The target is a tail terminator protein from Actinomycetes, possibly a single domain of it. Its site is a stretch of β-strands and the adjoining loops, and the binder is a nanobody. Residues are numbered sequentially along each chain, not by an antibody scheme.

Target sequence: MNLAAVMDEVGSKLEKVPGLRVRAYNADSVAPPAAIVLLPEEITYDETYARGSDSMTLIVDVLVGKASDRASRTTLAEYADGSGVKSIKRTVDNSDSNRYRSCDTVTVRKCEFPVASMGGIEYLMASFHVDITGPGA

Starting binder sequence: EVQLVESGGGLVQAGESLRLSCAASGSSAPIITMGWYRQPPGKQREGVAAIYSVGLERYAESVKGRFAISKANAKNTVYLQMNSLRPEDTAVYYCKVYTEESAYWGQGTQVTVSS

Co-folded model of the target and the binder:
């Protein structure tokens, strides 16, 4: 499984979410709503005994907007919903209509709501755990 | 290859404070985030706090208002100030660093909070 290709492909799916900037986290700027695909915490090689299969969990952090902004709570809920045009899970999960070339399965399994702040200002954030399986090298 | 050196753990009483530090060295790739995870006894590892290079801080709900993360950019060092400690904060605390190329874990430092 090619890690860089998988991360790029997940990023390209996220770019279809209306208004969401992808790969926006760098040293100089962030403009909410913004997402970053982080490298996996670990990669498990050869998960099956009979055939090589890799697995990993990617983290997608979505900075939604300032907590004081009225629209931020609504937008957070739309991102976290299992369905709808802004749903991160719907947009990222593989299916017959949403196939991946770089891996076999992609499933958003968990969404957490960490507390976020920058410059003393509170932001709303959703953190998605994305389970991925693919062929071993 | 990034190496992480953690310090600051120990045994304290409930209500006291500790400050953890983690210094990252050897990175040729830009660091995206630095942060802390913890593993309580008999439980799964969980995220505690992280700070992005742009200064965005994130915290688990369970530590909101009690823990504060900060960084020293010139030294690639992250700090976790842990105030108002509770027995449920008892865990091995791990430094975690994400770069553009990989993710790295520290070896862990024990924090024990007695009642």

All structures are computed, and every change in binding is inferred from these models rather than measured.

In the starting binder, CDR2 pairs its backbone with the target strand at Val115 and Ser117, while Tyr52 and Arg58 bond to the target's Asp61. Tyr98 in CDR3 rests against the target's Leu38 and Leu39. Substitutions are always in the binder, and each mutant is compared with the baseline, the best design so far.

The L56M/Y59P/Y98V/S102E mutant is predicted to lose affinity. It cannot be placed reliably, so its contacts are unknown. Leu56 had rested on the target's Tyr25, Leu63 and Met118, and Tyr59 had paired with Val115. Proline lacks an amide hydrogen and may disrupt that pairing.

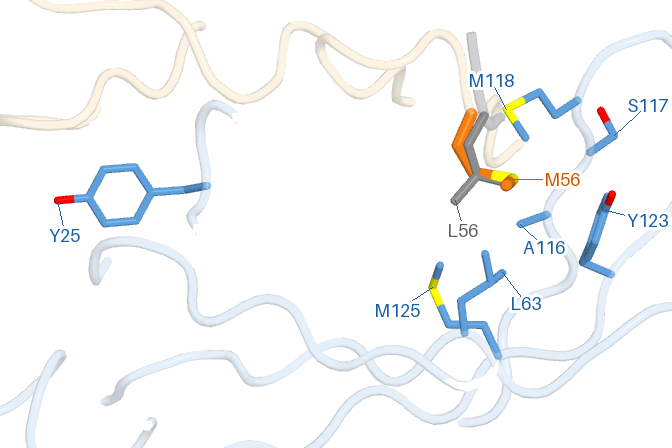
L56M near target Tyr25, Leu63 and Met118, with the old side chain gray, the new one orange and target residues blue. These views use one predicted model apiece and draw its polar contacts as dashes; the text follows the consensus of the predictions, so the two can differ.

With V54F/R58L, modelled binding improves. Val54 only grazed the target, whereas Phe54 lies against Tyr25, Asp28, Ser29, Val30 and Ile36 and forms a backbone hydrogen bond with Ala27. Leu58 gives up arginine's salt bridge to Asp61 and settles against Ala116 and Met125. Both substitutions plausibly bury more nonpolar surface, and the mutant becomes the baseline.

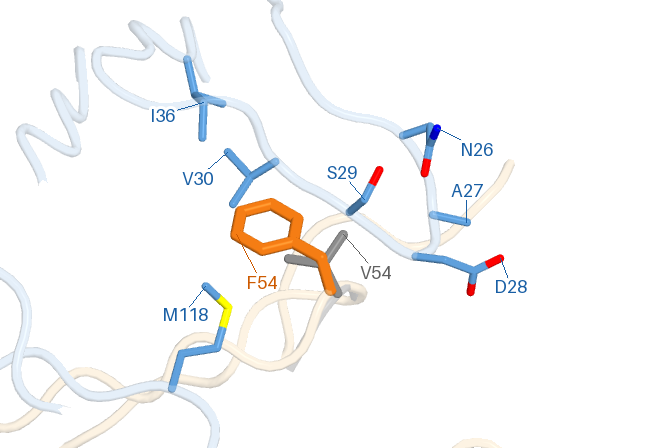
V54F beside target residues Asn26 to Val30 and Ile36.

On this prediction, F54L/E57K would make binding much weaker. No dependable complex emerges. Leucine may cover the target loop less well than the aromatic ring, though the charge reversal at position 57, on the paired CDR2 strand, could also contribute.

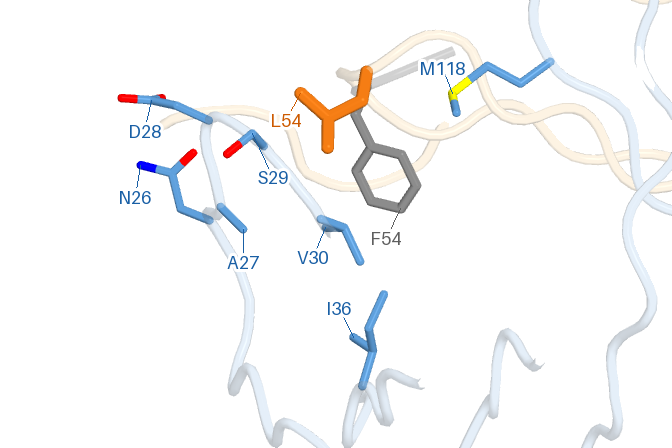
F54L beside target residues Asn26 to Val30 and Ile36.

In a word, the forecast for E57T/Y98R is worse. Thr57 adds hydrogen bonds to the target's Ser117, and Arg98 trades nonpolar contact with Leu39 for a bond to its backbone. However, the binder's Ser53 and Phe54 both lose their hold on Ala27, which may outweigh these additions.

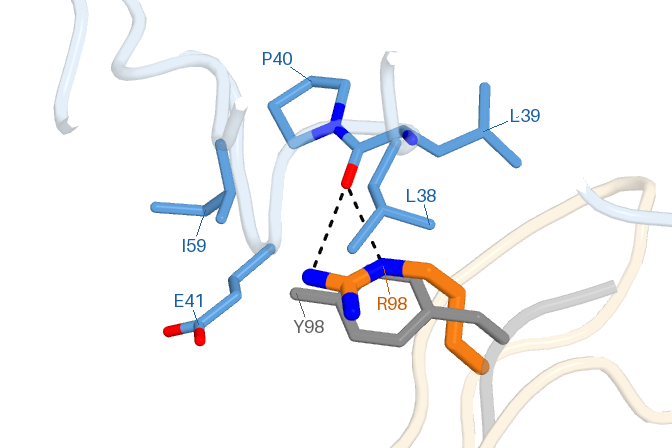
Y98R beside target Leu38, Leu39 and Pro40.

All told, the E100T/A103I mutant is expected to bind more strongly. Both original CDR3 residues only brushed the target. Thr100 makes no lasting contact, but the larger Ile103 reaches Glu41, and Tyr98 now hydrogen-bonds to the backbone of Leu38 and Leu39. Removing an acid near the target's Glu41 may also help. This is the new baseline.

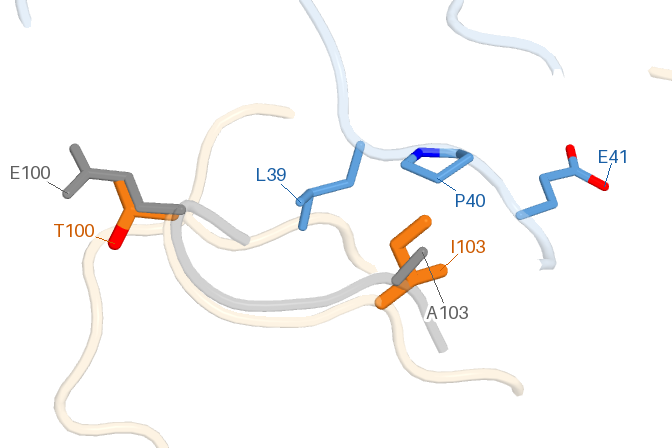
A103I and E100T near target Leu39, Pro40 and Glu41.

The Y98R/S102A mutant keeps about the same predicted affinity. Arg98 retains contact with the target's Leu38 and the bond to the Leu39 backbone, apparently enough to stand in for tyrosine. Position 102 stays peripheral, and the baseline is unchanged.

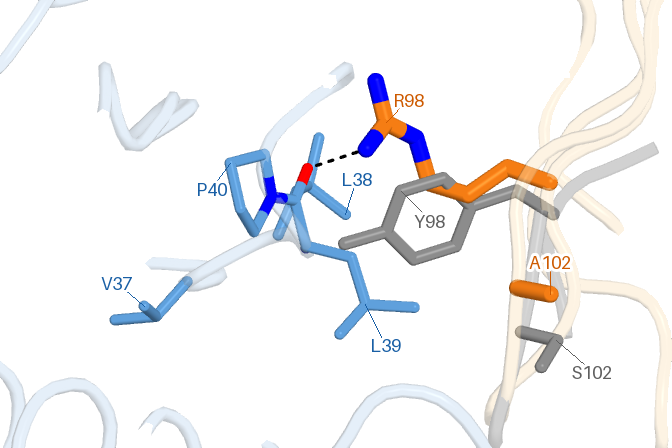
Y98R and S102A near target Leu38 and Leu39.

With Y98F/T99S, computed binding deteriorates. Phe98 still touches the target's Leu39 but, lacking a hydroxyl, makes none of tyrosine's hydrogen bonds, which suggests that a donor is useful here. Ser99 has no persistent contact, and Phe54 also loses part of its footprint.

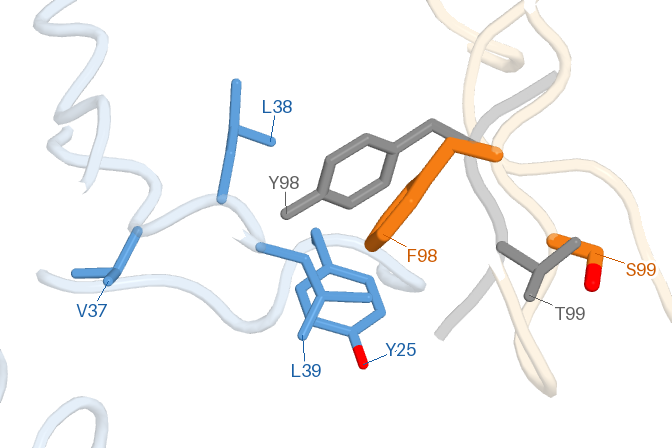
Y98F and T99S near target Tyr25, Leu38 and Leu39.

The model indicates that Y52R/F54V/L56Y/K96R would weaken binding. Arg52 and Tyr56 both bond to the target's Asp61, and Arg96 preserves the salt bridge to Glu41. Yet Val54 retains only Tyr25 and Val30, and position 56 loses Ser117 and Met125. The new polar bonds seem not to repay the lost packing.

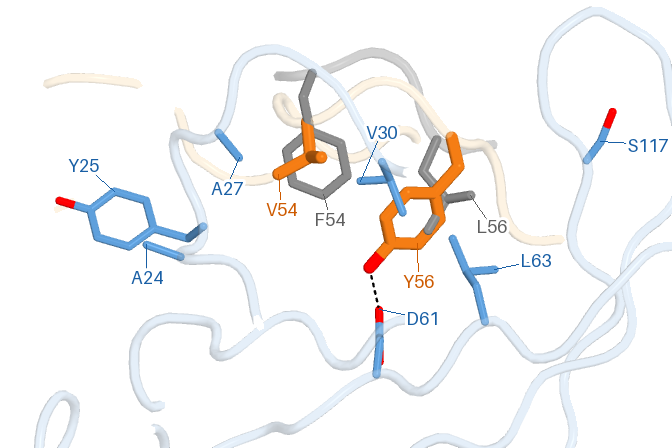
F54V and L56Y near target Tyr25, Val30, Asp61 and Leu63, with the old binder laid onto the new pose.

For L58R/Y98R, the predicted verdict is worse. Arg58 regains the salt bridge to the target's Asp61 and touches Pro114, but leaves Ala116 and Met125. Arg98 behaves as in the neutral Y98R/S102A mutant, so the cost probably lies at position 58, where nonpolar contact appears more valuable than the ion pair.

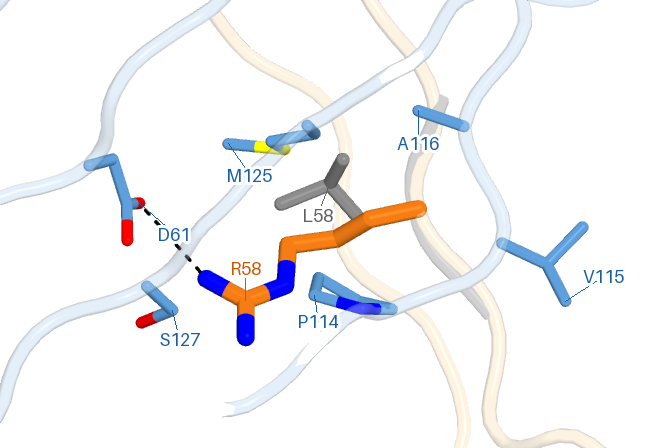
L58R among target Asp61, Pro114, Ala116 and Met125.

Overall, the G55Q/E57K/Y59L/Y98R mutant is predicted to bind more tightly. Gln55 remains marginal, Lys57 and Leu59 keep the backbone pairing with the target's Ser117 and Val115, and Arg98 bonds to the Leu39 backbone. Framework Tyr37 regains its hold on Glu41, but the contacts do not single out a cause. Tolerance of Lys57 here points to F54L as the earlier liability. All four substitutions enter the baseline.

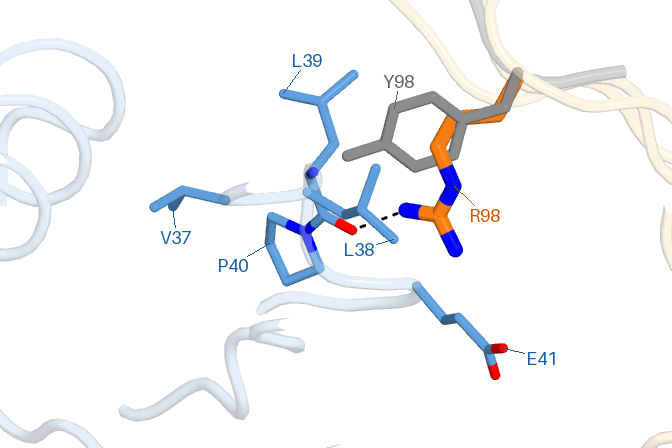
Y98R beside target Leu38, Leu39 and Glu41.

The Q55G/L58G/L59Y/S102A mutant suffers a large loss of predicted affinity. Positions 55 and 59 revert to their starting residues and, like position 102, keep their contacts. Gly58 has no side chain to cover the target's Ala116 and Met125, making it the likeliest cause.

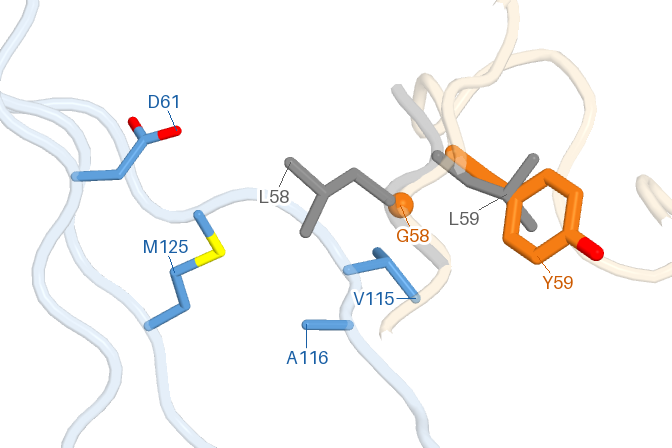
L58G and L59Y near target Val115, Ala116 and Met125.

With Y52Q/R98F, modelled binding deteriorates sharply. The binding mode is left uncertain. Gln52 lacks the ring that met the target's Ile36 and may miss Asp61, while Phe98 has no side-chain donor for the Leu39 backbone.

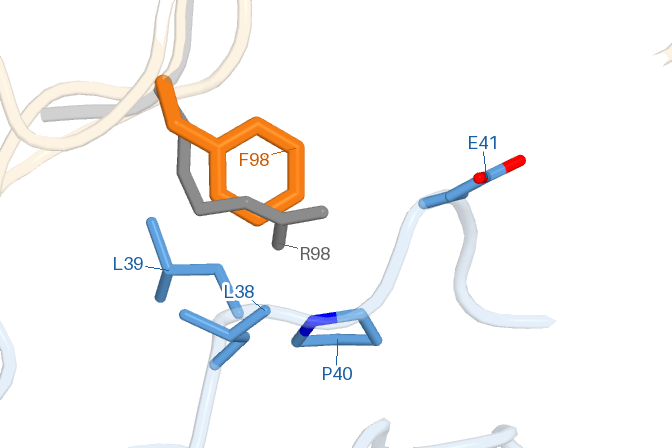
R98F beside target Leu38, Leu39 and Pro40.

On this prediction, F54A/K57I/L59A/R98G would make binding far weaker. No reliable arrangement is found. Removing both the Phe54 ring and the Arg98 side chain plausibly loosens the grip on two separate target loops, although the substitutions at 57 and 59 cannot be excluded.

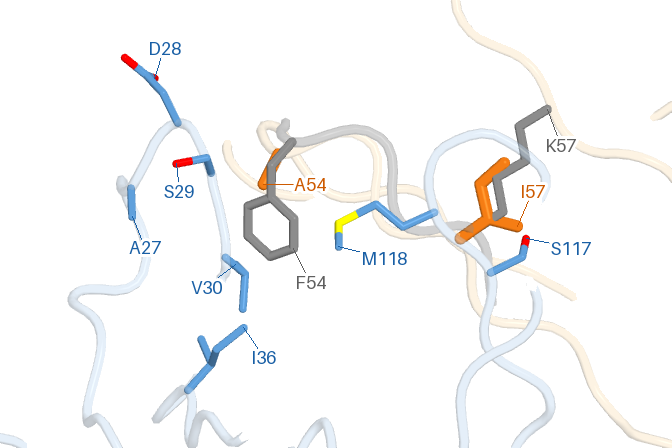
F54A and K57I near target Ala27, Val30, Ile36 and Ser117.

In short, the outlook for S53I/L56P is much worse. The model settles on no clear complex. Ile53 may crowd the target's Ala27, and proline may distort CDR2 while removing the leucine that covered Leu63, Met118 and Met125.

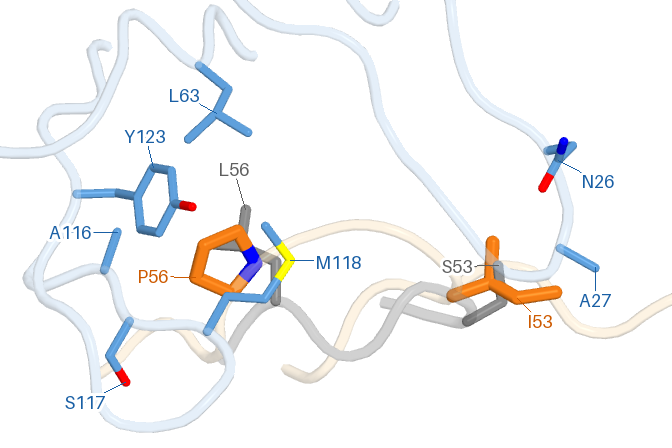
L56P and S53I near target Ala27, Leu63 and Met118, with the mutant laid onto the earlier design's pose.

All told, the L56H/R98M mutant is expected to bind far more weakly. Its placement is unresolved. Histidine brings a polar ring to a largely hydrophobic patch of the target, and methionine cannot replace arginine's hydrogen bond to Leu39; either could be responsible.

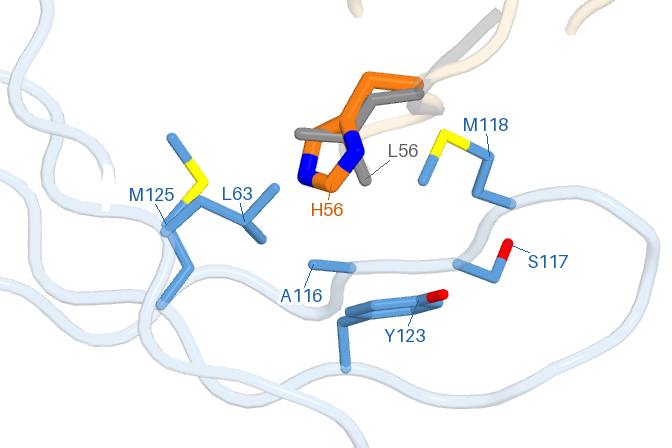
L56H near target Leu63, Met118 and Met125, with the mutant laid onto the earlier design's pose.

The F54Y/L58E mutant loses much of its predicted affinity. No trustworthy contacts can be assigned. Glu58 would put a charge against the target's Ala116 and Met125, near the acidic Asp61, and the Tyr54 hydroxyl may not fit the loop. Their effects are not separated.

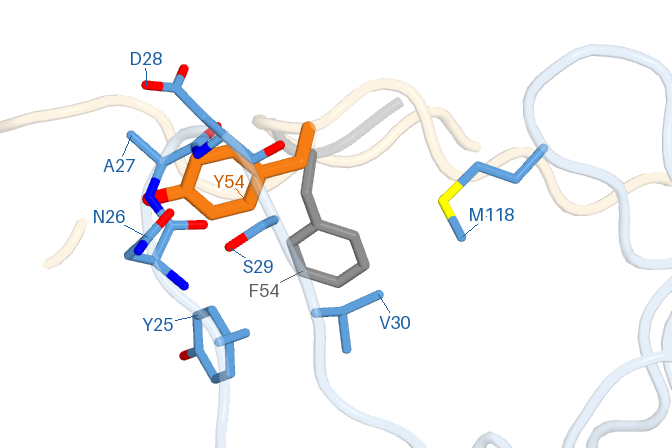
F54Y beside target residues Tyr25 to Val30, with the mutant laid onto the earlier design's pose.

The best design carries V54F, G55Q, E57K, R58L, Y59L, Y98R, E100T and A103I. Its interface is modelled with confidence, and it is predicted to bind far better than the starting binder.

Final binder sequence: EVQLVESGGGLVQAGESLRLSCAASGSSAPIITMGWYRQPPGKQREGVAAIYSFQLKLLAESVKGRFAISKANAKNTVYLQMNSLRPEDTAVYYCKVRTTESIYWGQGTQVTVSS

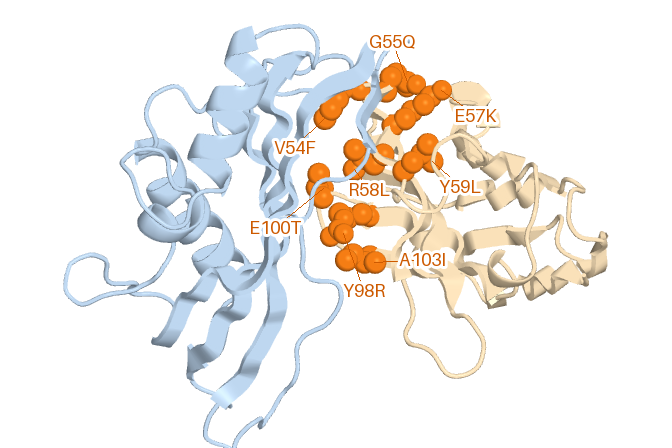
The final complex, with the target pale blue, the binder pale orange and side chains that differ from the start as orange spheres.

Although no substitution is tested alone, the predictions favor a hydrophobic CDR2 against this target: phenylalanine at binder position 54 over the loop from Tyr25 to Val30, leucine at 56 against Leu63 and Met118, and leucine at 58 over Ala116 and Met125. Tyr52 links the target's Ile36 and Asp61. Positions 57 and 59 pair with Ser117 and Val115 through the backbone and accept some side-chain variation. In CDR3, the models prefer a hydrogen-bond donor at 98, tyrosine or arginine, for the Leu39 backbone, with the binder's Tyr37, Lys96 and Ile103 gathered around Glu41. They disfavor proline in CDR2, smaller residues at 54, glycine or a charge at 58, nonpolar residues at 98, and trading hydrophobic contact for extra bonds to Asp61.